# Side-chain swaps in a nanobody against the yeast Epsin-1 ENTH domain

The starting design was a nanobody (VHH) modelled against a helical surface of the ENTH domain of Saccharomyces cerevisiae Epsin-1. All structures and binding effects described here were computed, and none was measured.

Target sequence: NLVKGYSSTQVLVRNATSNDNHQVSKDSLIELAEKSYDSADFFEIMDMLDKRLNDKGKYWRHIAKALTVIDYLIRFGSENCVLWCRENLYIIKTLKEFRHEDDEGIDQGQIVRVKAKELTALLSDDERLNEER

Starting design: QLQLVESGGGLVQPGGSLRLSCEASGFTFPLGIMYWYRQAPGKQRELVAFIFSLGIAGYADSVKGRFTISRDNAKNTVYLQMNSLRPEDTAIYYCVTRNHRIPGGDRYWGKGTPVTVSS

Folding the sequences together gives this model.
Amino acid sequence: NLVKGYSSTQVLVRNATSNDNHQVSKDSLIELAEKSYDSADFFEIMDMLDKRLNDKGKYWRHIAKALTVIDYLIRFGSENCVLWCRENLYIIKTLKEFRHEDDEGIDQGQIVRVKAKELTALLSDDERLNEER
Amino acid sequence: QLQLVESGGGLVQPGGSLRLSCEASGFTFPLGIMYWYRQAPGKQRELVAFIFSLGIAGYADSVKGRFTISRDNAKNTVYLQMNSLRPEDTAIYYCVTRNHRIPGGDRYWGKGTPVTVSS
């Protein structure tokens, strides 16, 4: 069973969206945006980001970082990234209601909700998105 | 519920062509991105091609220039035209989609249609 083998592109996404406290590195964002112009890499990138968006509440960092990567990709990556996000907008919209409090009672879901709201607004506004690209 | 039924597979000689079809039925949501995957014996499933609802398509490097994905939204059908087939294209080919309306929505897989490229 080789289901867990990952390509270099998949590893890049996993590392960019890890559950640690480090922010998404600019180098990772740049490399992912460059890779998004290749159709096969594009698919692997979005497939992994989709899985990260589906993670459980305690993995809110996966979700928040995935939204950060997506925001970068729709601005600086392939236009396919925009098309993917618009066809999957419902997924992003539902994250505007994401809830998670950590063990210290801190509302970590807030960062996810803010990012999802901002991303949804940008994706719904063709003129603004074209301007920012 | 959503069902995906592939057809068109078979035995073909190297250099030959096949056209696969995938008909979707039983869905309660508009179909979004459609995919073709394949799995050779003993290997992991791999992406072959994808197509957005508006027809923009993408391909794995191993099949670029030889395979063409297309769709007929009126018939809820996706096609994979496979030309210049090679023995390494031998696999079970699967049609796949997901419900883009559900966060983390399930992926729906067809049962697959086998393709064998052999002399």

Numbering runs sequentially along each chain and follows no antibody scheme. The binder's Tyr35 (CDR1), Tyr37 and Leu47 (both framework) gathered around target Phe43, while Ile33 (CDR1) lay against target Trp84 and Glu87. In CDR2, Phe52 spanned target Phe42, Asn80, Leu83, Trp84 and Glu87, and Ser53 hydrogen-bonded to that glutamate. In CDR3, Arg98 and Arg107 formed salt bridges with target Asp50, with Arg107 also reaching target Asp47.

## Round 1: serine in place of Asn99, proline in place of His100

These CDR3 swaps were expected to reduce affinity and were dropped. Position 99 had no lasting target contact either way, and position 100 only grazed the surface around target Glu87 and Ile91. Binder Pro103 gained a backbone hydrogen bond to target Asn54, but Ile33, Tyr37 and Phe52 lost packing on target Trp84, Phe43 and Asn80, respectively, which may have cost more.

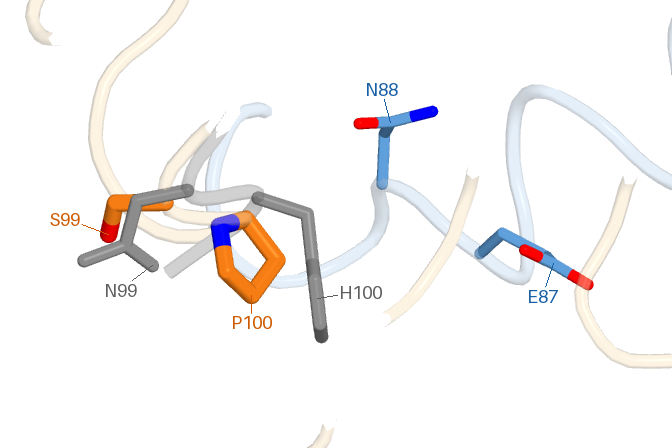
Proline in place of His100 and serine in place of Asn99 near target Glu87 and Asn88, with old side chains gray, new ones orange and target residues blue. Dashes in these pictures mark polar contacts in a single prediction; the discussion ignores those that don't recur across predictions.

## Round 2: threonine in place of Ser53, proline in place of His100

This pair was slightly more likely to bind, by the model, and became the best design so far. Threonine kept serine's hydrogen bonds to target Glu87 and added packing against it, plausibly through its extra methyl group. Pro100 remained peripheral, while binder Pro103 gained a backbone hydrogen bond to target Asn54 and Arg107 met target Phe43. Neither swap could be credited alone.

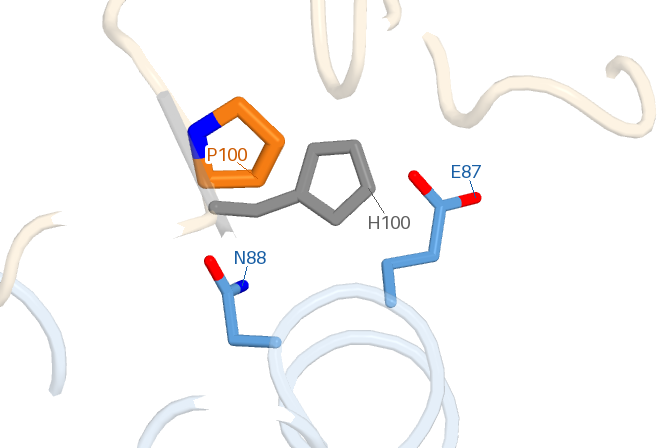
Proline in place of His100, with target Glu87 and Asn88.

## Round 3: serine in place of Pro103, lysine in place of Arg107

A large loss of affinity was predicted for these CDR3 swaps, and neither was kept. Pro103 had rested on target Asn54 and Ile91, while Arg107 had touched target Phe43 and paired with Asp47. Although lysine preserved the charge, the variant could not be placed reliably, so its contacts were unknown.

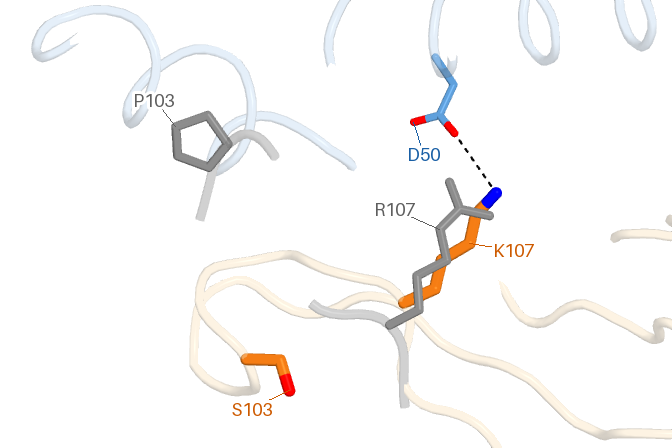
Serine in place of Pro103 and lysine in place of Arg107, with target Asp50 and the old binder overlaid on the new pose.

## Round 4: lysine in place of Tyr35

This CDR1 swap was expected to reduce affinity sharply and was rejected. Tyrosine had leaned on target Phe43, and the variant had no dependable binding position. A flexible, charged side chain probably suited that aromatic neighbourhood poorly.

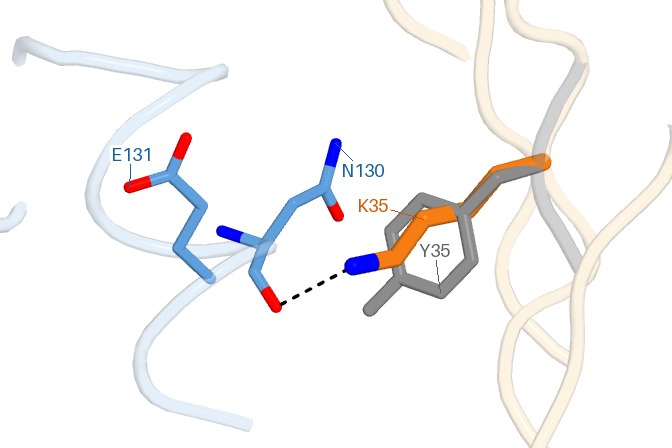
Lysine in place of Tyr35, overlaid in the new pose, with target Asn130 and Glu131.

## Round 5: phenylalanine in place of Ile33, threonine in place of Phe52

By the model, this variant was far less likely to bind, and it was set aside. Both original residues had touched target Trp84, and no trustworthy complex emerged without them. Crowding at position 33, loss of the ring at 52, or both could have been responsible.

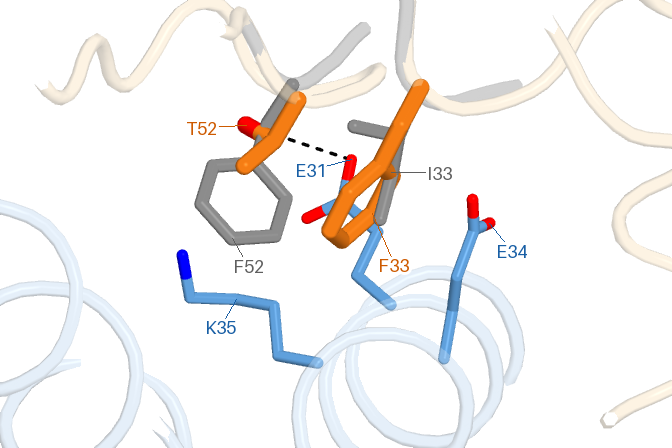
Phenylalanine in place of Ile33 and threonine in place of Phe52, overlaid in the new pose, with target Glu31, Glu34 and Lys35.

## Round 6: arginine in place of Gly104

Predicted affinity fell with this CDR3 swap, so glycine stayed. Its backbone had hydrogen-bonded to target Asp50, whereas arginine reached target Lys51 and Asn54 and formed a salt bridge with Asp55. Those gains apparently failed to offset the losses, which included Thr53 packing on target Glu87, Arg101 packing on target Tyr90 and the Pro103 hydrogen bond to target Asn54.

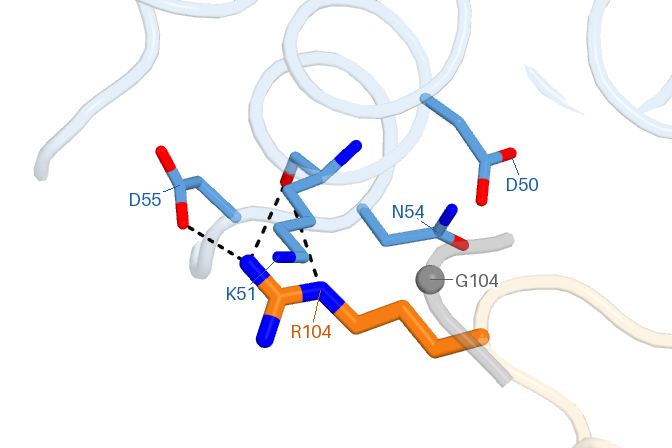
Arginine in place of Gly104, with target Asp50, Lys51, Asn54 and Asp55.

## Round 7: serine in place of both Thr53 and Gly104

Together, the serines were expected to reduce affinity greatly and were discarded. Position 53 kept its hydrogen bonds to target Glu87 but lost its packing, and the backbone bond from position 104 moved from target Asp50 to Asn54. Binder Ile56 also left target Leu83, despite gains elsewhere. With round 6, this suggested that glycine's flexibility suited the loop, although Ser104 was never tested alone.

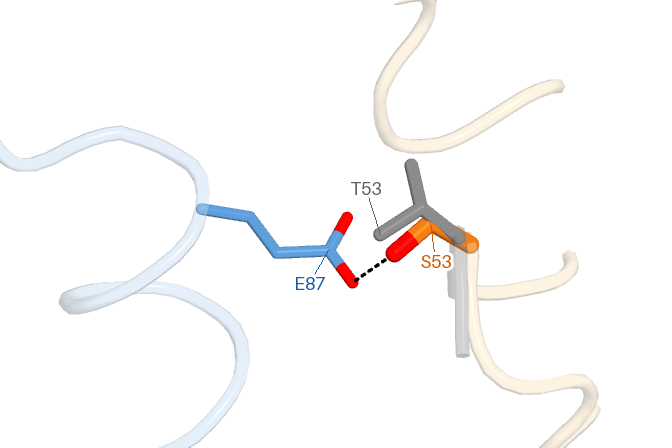
Serine in place of Thr53, with target Glu87.

## Round 8: phenylalanine in place of Gly58, serine in place of Asn99

These swaps were expected to enhance affinity, and both were carried forward. In CDR2, Gly58 had only brushed target Ser39, whereas phenylalanine lay against target Ser39, Phe42, Phe43 and Asn80. Ser99 made just a glancing contact with target Tyr90.

The binder also shifted: Tyr35 and Tyr37 left target Phe43, Phe50 moved onto it, and Tyr35 hydrogen-bonded to target Asn88. Covering the aromatic patch with a new ring seemed the likeliest explanation, though the two swaps were not separated.

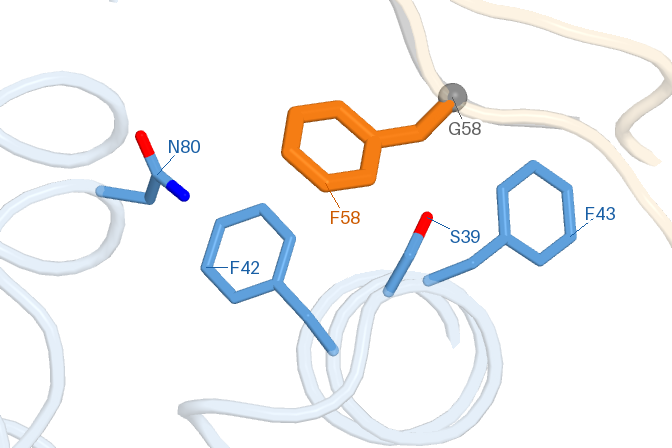
Phenylalanine in place of Gly58, overlaid in the new pose, with target Ser39, Phe42, Phe43 and Asn80.

## Round 9: histidine in place of Gly32, tryptophan in place of Tyr59

The model rated this pair less likely to bind, and it was dropped. His32 in CDR1 lost glycine's faint contact with target Glu87, and Trp59 in CDR2 merely skimmed target Phe43, as tyrosine had. The added bulk may have disturbed neighbours, since binder Ile33 came off target Trp84 and Glu87, and Phe52 off target Phe42.

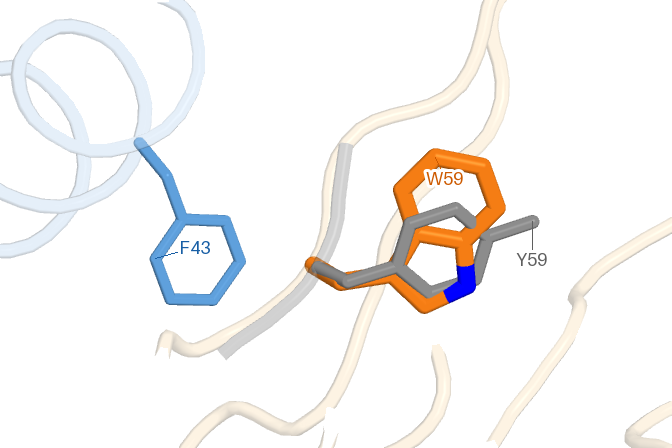
Tryptophan in place of Tyr59, with target Phe43.

## Round 10: glutamate in place of Arg101

This CDR3 charge reversal was expected to enhance affinity and joined the best design so far. Arginine had by then only grazed target Tyr90, and glutamate made no persistent contact. The contacts did not explain the gain.

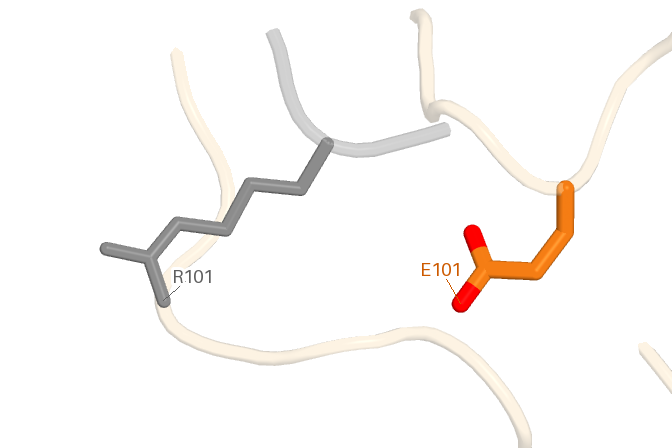
Glutamate in place of Arg101, overlaid in the new pose, with no target residue close enough to draw.

## Round 11: tyrosine in place of Ile56

Predicted affinity was essentially unchanged by this CDR2 swap, and isoleucine stayed. Both residues touched target Leu83 only lightly, suggesting an edge position with room to spare. Binder Gln44 gained a hydrogen bond to target Lys4, while Phe58 lost its packing against target Asn80.

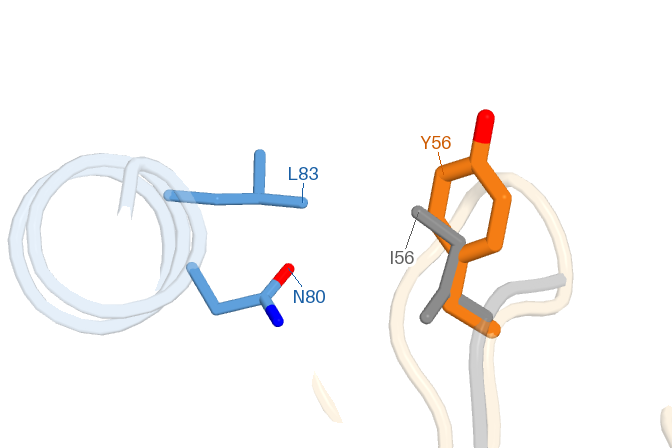
Tyrosine in place of Ile56, with target Asn80 and Leu83.

## Round 12: threonine in place of Arg98

This variant was about as likely to bind, by the model, and was not adopted. Arginine had paired with target Asp50, hydrogen-bonded to Asn88 and rested on Ile91, whereas threonine bonded to the backbone of target Glu87. New hydrogen bonds from binder Tyr37 to target Asp50, and from the Gly104 and Gly105 backbones to target Thr94, may have compensated.

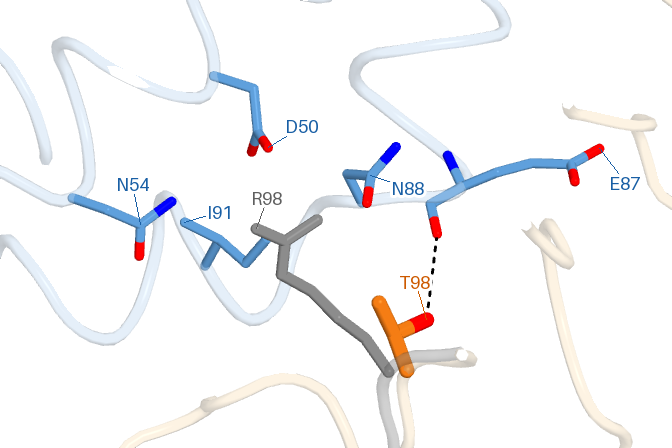
Threonine in place of Arg98, with target Asp50, Asn54, Glu87, Asn88 and Ile91.

## Round 13: asparagine in place of Phe52, histidine in place of Thr53

Expected affinity dropped steeply with these CDR2 swaps, and both were rejected. Phe52 had covered target Phe42, Leu83, Trp84 and Glu87, with Thr53 hydrogen-bonding to the last. The variant had no reliable pose, perhaps because nonpolar packing and polar anchoring were disturbed together.

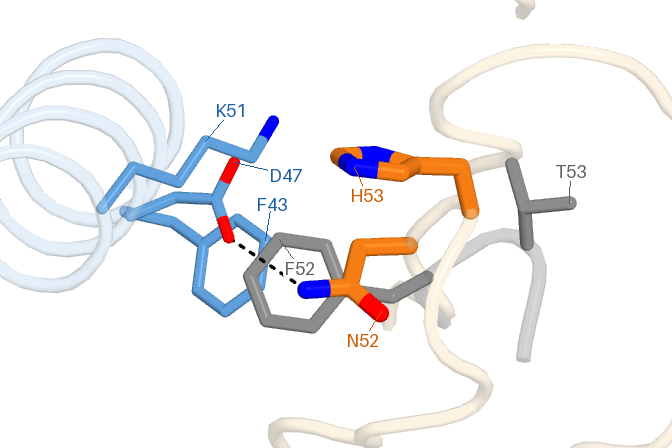
Asparagine in place of Phe52 and histidine in place of Thr53, overlaid in the new pose, with target Phe43, Asp47 and Lys51.

## Round 14: histidine in place of Phe52

This single swap made binding far less likely, by the model, and was not kept. The binder's placement became uncertain. Histidine is aromatic but smaller and more polar than phenylalanine, so a ring alone apparently did not satisfy target Phe42, Leu83 and Trp84.

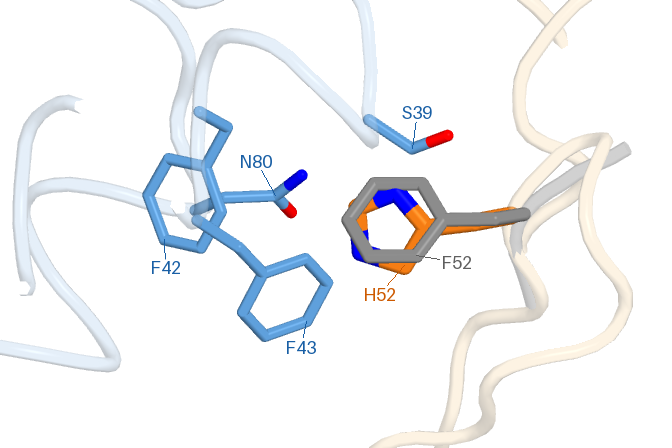
Histidine in place of Phe52, overlaid in the new pose, with target Ser39, Phe42, Phe43 and Asn80.

## Round 15: glycine in place of Phe58, glutamine in place of Pro100

The pair was expected to reduce affinity greatly and was discarded. Glycine left only faint contacts with target Ser39 and Phe43 where the ring had packed broadly. Gln100 still lay against target Tyr90 but lacked the backbone hydrogen bond that Pro100 had made to it. The result fitted an important role for Phe58, although either swap could have contributed.

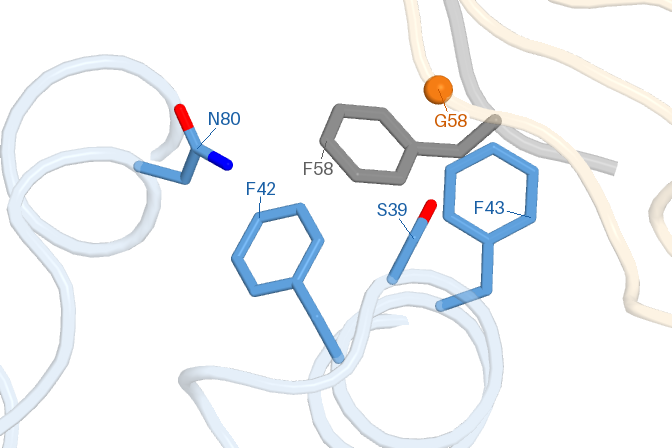
Glycine in place of Phe58, with target Ser39, Phe42, Phe43 and Asn80.

## Round 16: aspartate in place of Arg98

The model found this variant much less likely to bind, so arginine remained. No convincing complex was obtained. Because threonine had been tolerated, losing the salt bridge seemed an insufficient explanation, and repulsion from target Asp50 was more plausible.

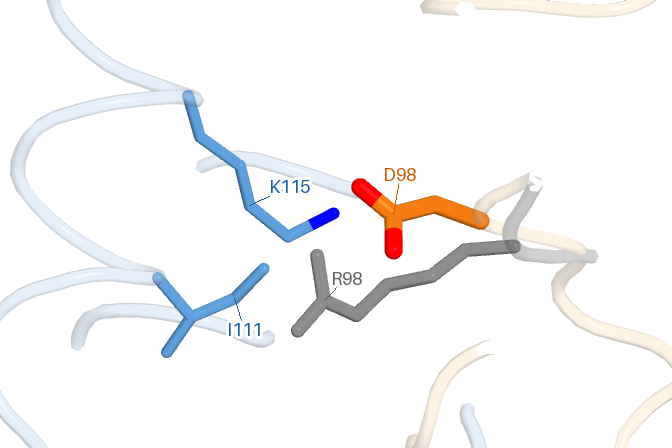
Aspartate in place of Arg98, overlaid in the new pose, with target Ile111 and Lys115.

## Round 17: lysine in place of Phe52

A severe reduction in affinity was predicted, and the swap was rejected. The binder could not be positioned with confidence. Lysine probably lacked the broad nonpolar face that had met target Phe42, Leu83 and Trp84, and its charge would be costly to bury.

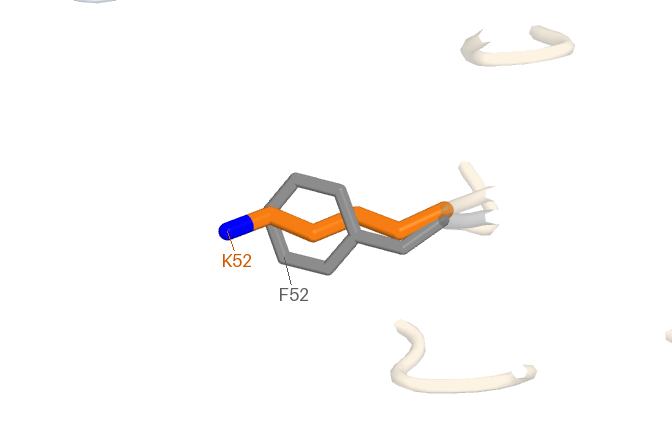
Lysine in place of Phe52, overlaid in the new pose, with no target residue close enough to draw.

## The design carrying Thr53, Phe58, Ser99, Pro100 and Glu101

The best design overall combined the swaps of rounds 2, 8 and 10. By the model, it was far more likely to bind than the start, and its interface was predicted with confidence.

Final design: QLQLVESGGGLVQPGGSLRLSCEASGFTFPLGIMYWYRQAPGKQRELVAFIFTLGIAFYADSVKGRFTISRDNAKNTVYLQMNSLRPEDTAIYYCVTRSPEIPGGDRYWGKGTPVTVSS

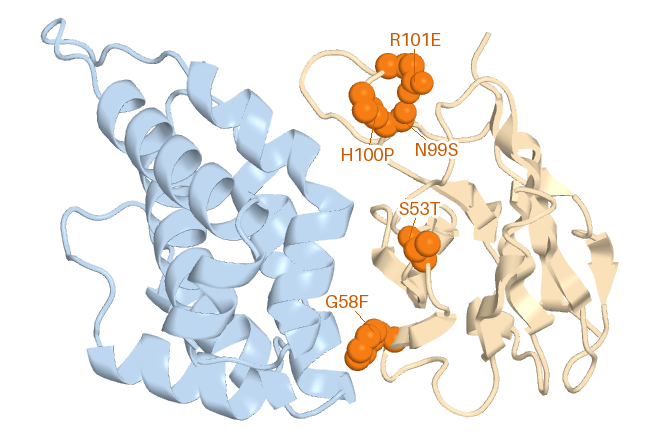
The whole final complex, with the target pale blue, the binder pale orange and side chains that differ from the start as orange spheres.

The predictions favored large nonpolar side chains over target Phe42, Phe43, Leu83 and Trp84, supplied by binder Phe50, Phe52 and Phe58 with support from Ile33 and Leu47. Around this core, they favored a small hydroxyl-bearing residue at binder position 53 for target Glu87, tyrosine at 35 near target Asn88, and proline at 100 against target Tyr90, although positions 53, 58 and 100 were changed only in paired swaps. Binder Arg98 and Arg107 complemented target Asp50, with neutral threonine acceptable at 98, and glutamate was preferred to arginine at 101 for reasons that remained unclear.

The predictions argued against polar or charged residues at binder position 52, lysine at 35, aspartate at 98 and replacing Gly104. They also disfavored extra bulk at the rim when it came at the expense of central packing.